# Substitutions in a minibinder against a bacterial cupin protein

The target was a bacterial protein containing a cupin type-2 domain, and the sequence used may represent only that domain.

Target sequence: MEIRRADSRPSSKGPDEYFTGSVRIDPLIEAPDPARVRASSVTFEPGARTAWHTHPLGQTLIVTAGRGWVQEWGGPKKEIGPGDVVWIPPGVKHWHGATSTTQMTHIAIQEAFEGKAVEWLEKVSDEEYDA

Starting 76-residue minibinder: SLLTDAEHAVLDAFERGDGEDTERVRRALRRMFRRVAANKSQSAEVQRLRSRLARVLRRLPGSEQEAAELLAMGQV

Predicted structure:
């Protein structure tokens, strides 16, 4: 059994390749084989967001603070807030991030499939973000 | 290959529970970190290497930040 204490976990900035704006990533679980679960707490500053992306086995988001956006490719942008749970099915192209006026924090949970947990696509432009 | 055979053997040893925390091993892990962190490929091989290396680094005192950086590349 491993306890990852809240005050002992380092954080890092979301890489500029895959995020727009300021994003803090706090790793929670990176399970060893045969488990596949990956989890992190992700904090977006106002206007910050992920690139478009997919997950081979889907993704769960649990909003813990603030207000944000989630959008599927070809669908409407939807606002999310504390306590909301988002399920994104396998292979669905989407993005998520904070609103332009508030910070947002969510837990993200996904699974690795044959070593791959995410496929990053193009950045979300300011026009797409503001639409 | 992104890692040498010797580098793969270091990771394999840690995954078996046989890994040693020596200065030589720490140097090898830092070299692996720089190479893996700089790689922008989204291939399953590279993503698997990030995850394997991160799991080793997060258990070594003083290497937790490098583990967090690798994990951030696959987190959303």
């Amino acid at each position: 059994m491993e306890i990852r204490r809240a005050d002992s976990r380092p954080s890092s900035k979301g890489p500029d390749e895959y995020f727009t704006g300021s994003v803090r990533i706090d790793p929670l679980i990176e399970a060893p084989d045969p488990a596949r679960v990956r989890a992190s707490s992700v904090t977006f500053e106002p206007g910050a967001r992920t690139a478009w992306h997919t997950h081979p086995l889907g993704q769960t988001l649990i909003v813990t603070a603030g207000r944000g956006w989630v959008q599927e490719w070809g669908g409407p942008k939807k606002e999310i807030g504390p306590g909301d749970v988002v399920w994104i099915p396998p292979g669905v192209k989407h993005w998520h991030g904070a609103t332009s006026t508030t910070q947002m924090t969510h837990i993200a949970i996904q699974e690795a499939f044959e070593g791959k947990a995410v496929e990053w696509l193009e950045k979300v432009s300011d026009e797409e973000y503001d639409a | 290959s992104l890692l040498t055979d010797a580098e793969h053997a270091v990771l394999d040893a840690f995954e078996r529970g046989d890994g040693e925390d020596t200065e030589r091993v720490r140097r090898a892990l830092r070299r692996m970190f720089r190479r893996v962190a700089a790689n922008k490929s989204q291939s399953a091989e590279v993503q698997r290497l990030r995850s394997r290396l991160a799991r080793v680094l997060r258990r070594l005192p003083g290497s937790e930040q490098e583990a967090a950086e690798l994990l951030a590349m696959g987190q959303v």

The site spanned strands and loops of the target, including a nonpolar patch around P10, I25 and P27, the charged E30 and R38, and a histidine cluster (H53, H55, H96, H106) near W120. The binder met it with helices 3 and 4, the loop before helix 3 and its C-terminal tail. All structures and binding changes here were computed from predicted interfaces, not measured. Each candidate was built on and compared with the incumbent, the best design so far.

## 1. R55→N

R55→N in helix 3 left computed binding about level, so the starting design stayed. Arginine had packed against target E30 and P32 and formed a salt bridge with E30, but sat near the target's positive R38. Asparagine hydrogen-bonded to the E30 backbone instead. Reduced repulsion may have offset the lost contacts.

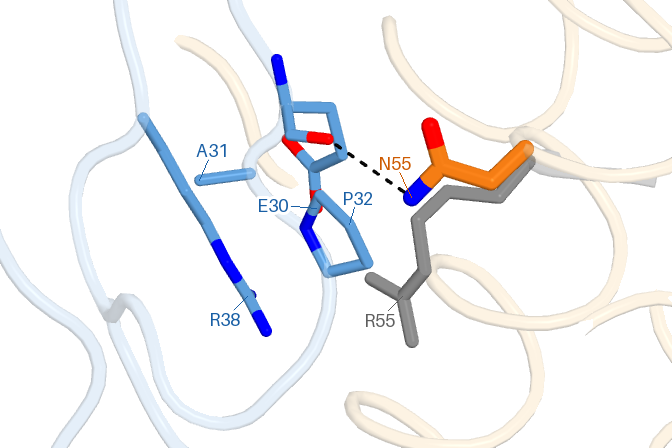
R55→N, with the old side chain in gray, the new one in orange and target E30, P32 and R38 in blue. Here and below, any dashes link polar atoms that lie close in one sampled model; the text counts only contacts that most of the models share.

## 2. R48→M/L71→I/A72→I

The candidate R48→M/L71→I/A72→I ranked lower and was dropped. In the incumbent, R48 in helix 3 contacted target E114 and G115, while L71 and A72 in helix 4 lay against target I25, P27 and E30. The variant could not be placed reliably, and no single substitution could be blamed.

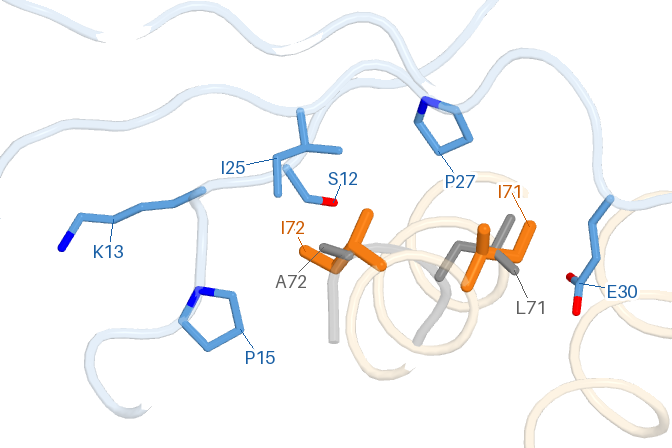
L71→I and A72→I with target P15, I25, P27 and E30.

## 3. S51→A

The calculation was indifferent to S51→A in helix 3, which was not kept. Alanine replaced a hydrogen bond to target E30 with packing against the same residue, suggesting that the hydroxyl was dispensable.

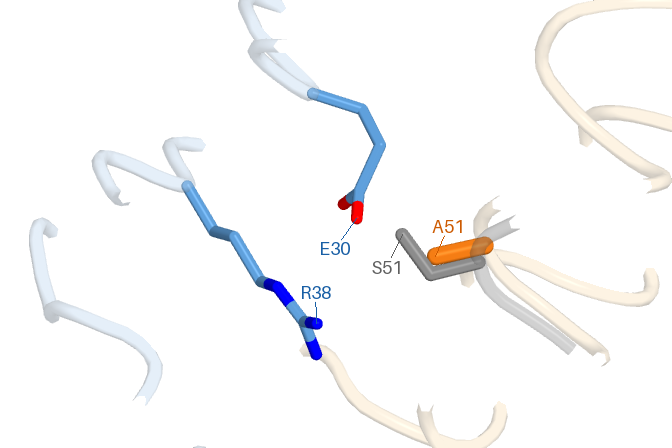
S51→A beside target E30 and R38.

## 4. A6→D/K40→P/Q42→D

Computed binding went down sharply with A6→D/K40→P/Q42→D, and the incumbent stood. A6 in helix 1 had no persistent target contact. In the binder's loop, K40 had paired with target E17, and Q42 had packed against target W120 and hydrogen-bonded to its backbone. Disrupting this loop was a plausible cause, but no dependable pose was available to check.

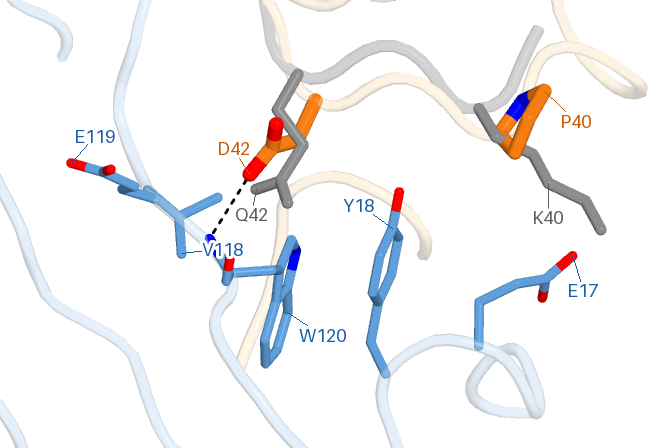
K40→P and Q42→D near target E17, Y18, E119 and W120.

## 5. V76→S

V76→S, at the binder's C-terminus, outperformed the starting design in silico and became the incumbent. Valine had rested against target T50, H53, H55, H96 and W120. Serine still touched H53 and W120, and added hydrogen bonds to target H53, H55 and Q59 and, through its backbone, H96. A small hydroxyl group probably satisfied these polar partners as a hydrocarbon could not.

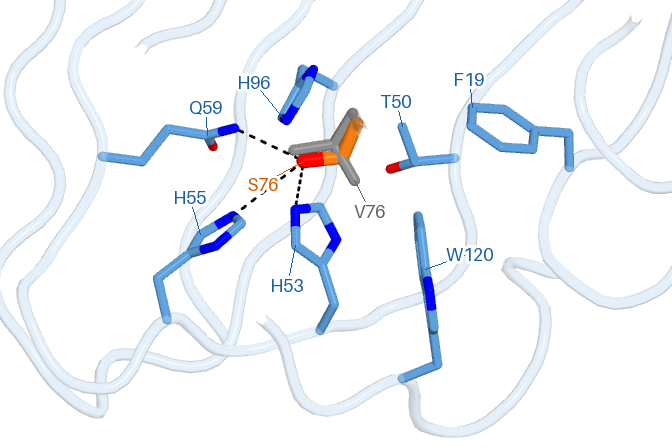
V76→S among target H53, H55, Q59, H96 and W120.

## 6. R58→W

With R58→W in helix 3, computed binding went up, and the substitution was carried forward. Arginine had formed a salt bridge with target E2 and a hydrogen bond to the target's E30 backbone, but lay close to target R4. Tryptophan spread across target R4, P10, P27 and L28. Covering this surface and removing a repulsive charge apparently outweighed the lost polar contacts.

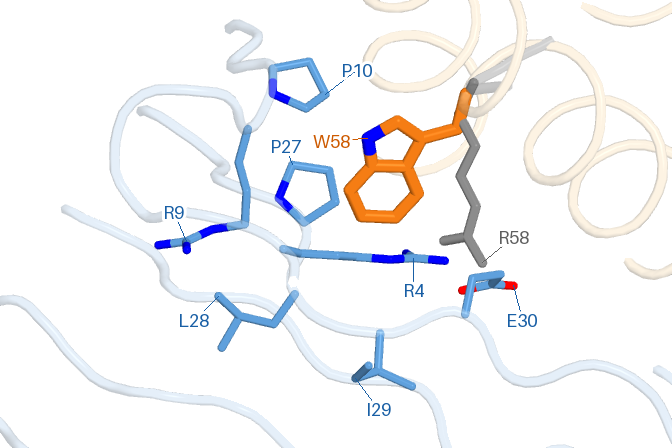
R58→W with target R4, P10, P27 and L28.

## 7. M73→F

The calculation favored M73→F in helix 4, and it joined the incumbent. Methionine's only steady contact had been a backbone hydrogen bond to target W120. Phenylalanine kept that bond and packed against target Y18, V118 and W120, so its ring seemed to suit this largely aromatic neighborhood.

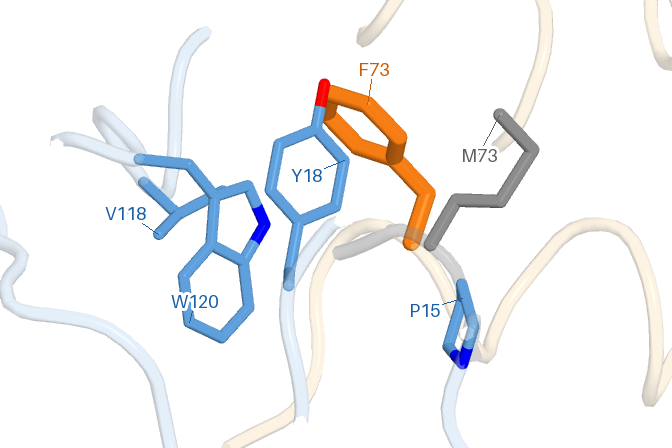
M73→F among target P15, Y18, V118 and W120.

## 8. F73→P

F73→P was expected to hurt binding, so phenylalanine remained. Proline touched target P15 and Y18 and preserved the backbone bond to target W120, but no longer packed against V118 or W120. Binder S76 also lost its bond to target H106. The smaller surface and proline's constrained backbone may both have contributed.

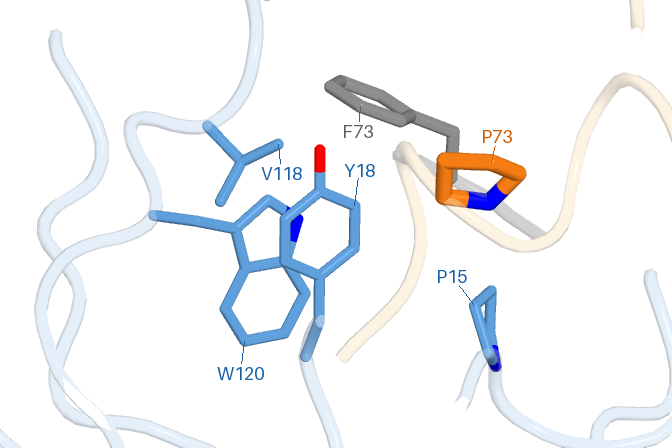
F73→P with target P15, Y18, V118 and W120.

## 9. Q65→M

Q65→M in helix 4 ranked about even with the incumbent and was not adopted. A hydrogen bond to the backbone of target S11 gave way to packing against target P10, apparently an exchange of similar value.

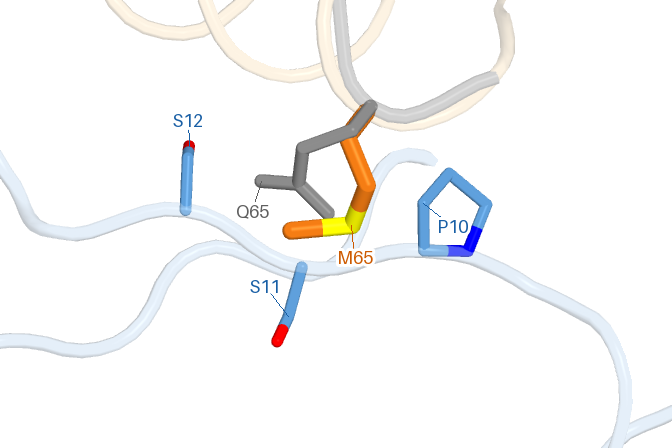
Q65→M beside target P10, S11 and S12.

## 10. Q65→E/E69→Y/Q75→M

Together, Q65→E/E69→Y/Q75→M ranked higher, and all three were retained. E65 and Y69 in helix 4 only grazed target P10 and S12, respectively. In the tail, M75 gave up glutamine's hydrogen bonds to target S40 and Q110, kept the packing against target I25 and S40, and reached P27. Binder F73 shifted its packing from target V118 and W120 to P15, and binder A68 lost a backbone bond to target S12. The gain could not be assigned to any one substitution.

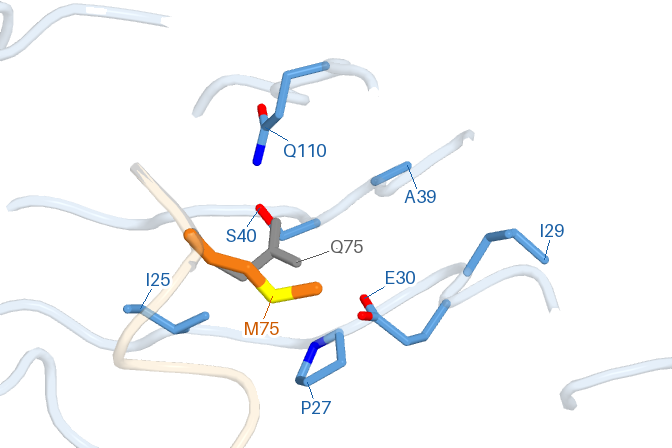
Q75→M with target I25, P27, S40 and Q110.

## 11. S76→I

S76→I underperformed in silico and was discarded. Isoleucine packed into the target's histidine cluster much as valine had, with a backbone bond to target Q59, but lacked serine's hydrogen bonds to the histidines. This reinforced the inference that the terminal side chain did better as a hydrogen-bonding partner.

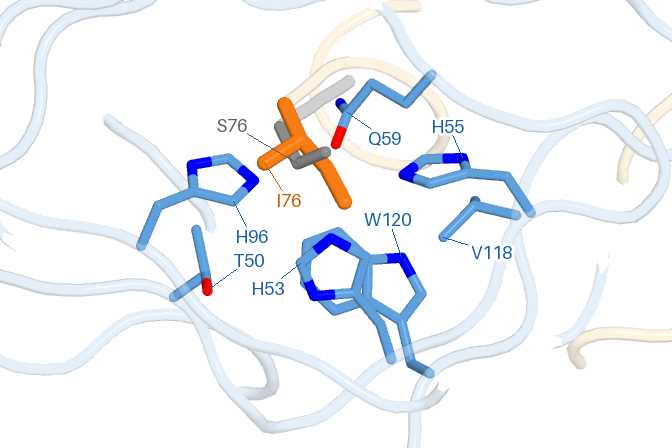
S76→I among target T50, H53, H55, Q59 and H96.

## 12. R48→K/L71→F/A72→I

R48→K/L71→F/A72→I was strongly disfavored by the calculation and was not kept. In the incumbent, R48 formed a salt bridge with target D33, L71 lay against target P27 and E30, and A72 touched target P15. Bulkier residues on helix 4 may have crowded the interface, but the variant's placement was too uncertain to tell.

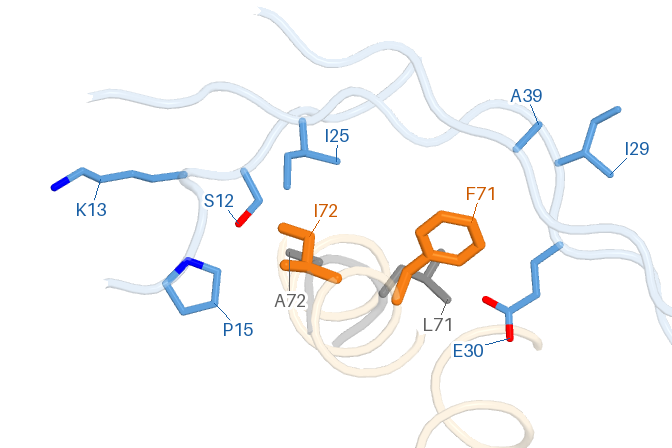
L71→F and A72→I near target S12, P15, I25 and E30.

## 13. W58→I

Computed binding went down with W58→I, leaving tryptophan in place. Isoleucine still met target R4 and P10 but did not reach P27 or L28. Breadth, as well as nonpolar character, appeared to matter here.

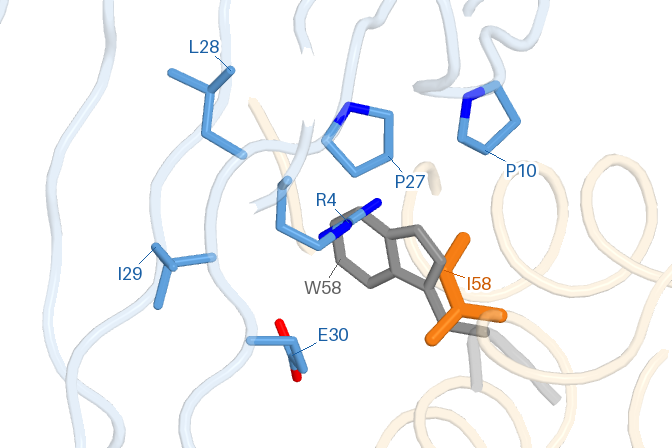
W58→I with target R4, P10, P27 and L28.

## 14. M75→A

M75→A made little difference in silico, and methionine stayed. Alanine kept the contact with target I25 while losing those with target P27 and S40. Methionine's extra packing therefore seemed to add little, making it a doubtful explanation for the gain in candidate 10.

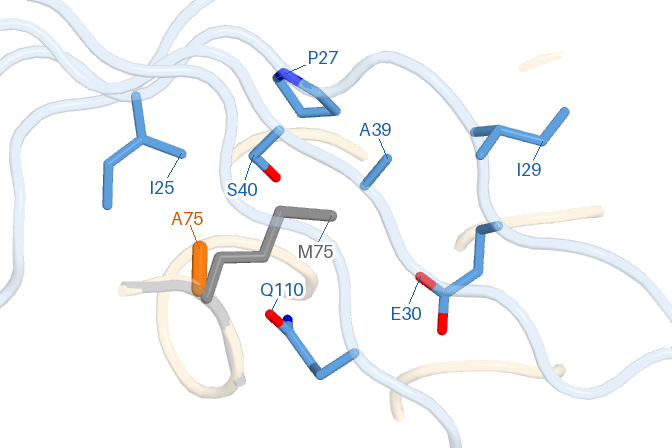
M75→A beside target I25, P27 and S40.

## 15. L71→K

L71→K ranked far lower and was rejected. Leucine had packed from helix 4 against target P27 and E30, whereas the lysine variant yielded no trustworthy pose. Although E30 offered an opposite charge, the cost of burying lysine and losing leucine's fit probably dominated.

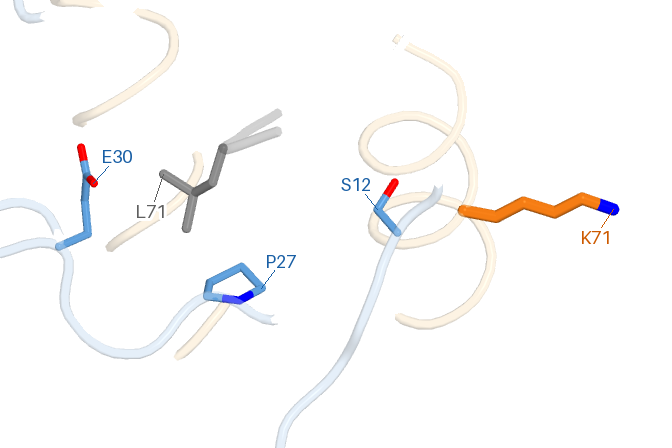
L71→K laid onto the earlier design's pose, with target S12, P27 and E30.

## 16. A68→L

A68→L in helix 4 was expected to hurt binding greatly, and alanine was retained. Both side chains touched target P10, S11 and P27, so the local contacts did not explain the drop. Binder W58 lost contact with target L28, hinting that the added bulk displaced the binder.

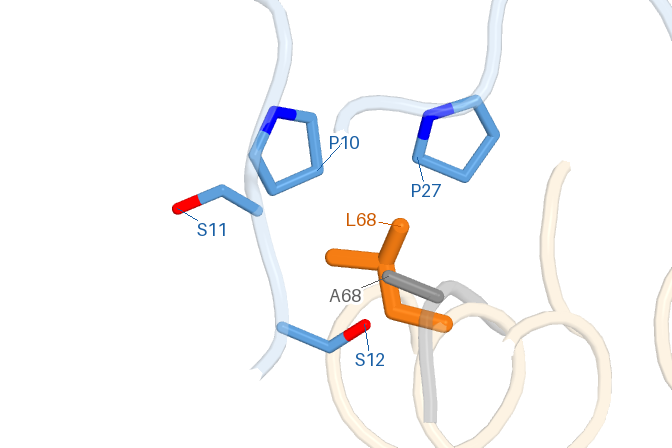
A68→L with target P10, S11, S12 and P27.

## 17. Q42→F

The loop substitution Q42→F underperformed by a wide margin in silico and was set aside. Phenylalanine packed against target E119 and W120 but could not reproduce glutamine's hydrogen bond to the W120 backbone. Binder K40 and A72 gained contacts while binder S51 lost its packing against target E30. Leaving a target backbone group without its partner may have outweighed the gains.

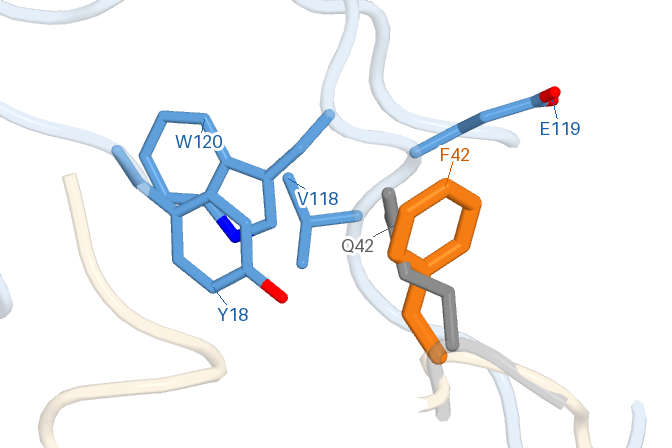
Q42→F near target Y18, V118, E119 and W120.

## The resulting design and the target's preferences

The best design was candidate 10, which carried R58→W/Q65→E/E69→Y/M73→F/Q75→M/V76→S. It ranked far higher than the start, and its interface was predicted with confidence.

Final sequence: SLLTDAEHAVLDAFERGDGEDTERVRRALRRMFRRVAANKSQSAEVQRLRSRLARVLWRLPGSEEEAAYLLAFGMS

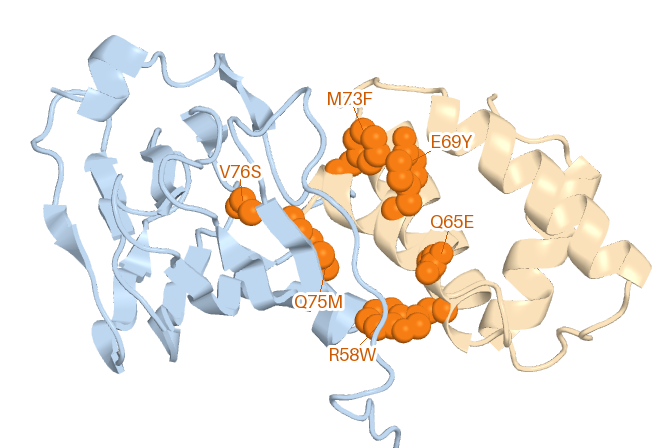
The final complex, with the target in pale blue, the binder in pale orange and side chains that differ from the start as orange spheres.

The predictions favored a broad aromatic side chain at binder position 58, across target R4, P10, P27 and L28, and another aromatic at position 73, beside target Y18. At position 76 they favored a small hydrogen-bonding residue among the target's histidines. They also favored keeping binder Q42 bonded to the backbone of target W120, and the small A68 and nonpolar L71 against target P27, although each was tested alone against only one alternative. Binder positions 51, 55, 65 and 75 tolerated the single substitutions tried.

On the binder, the predictions argued against added bulk at 68, a positive charge at 71, phenylalanine at 42, proline at 73, a smaller aliphatic residue at 58 and a branched hydrocarbon at 76. Substitutions at 6, 40, 48 and 72 appeared only in disfavored combinations, so their individual effects remained unresolved.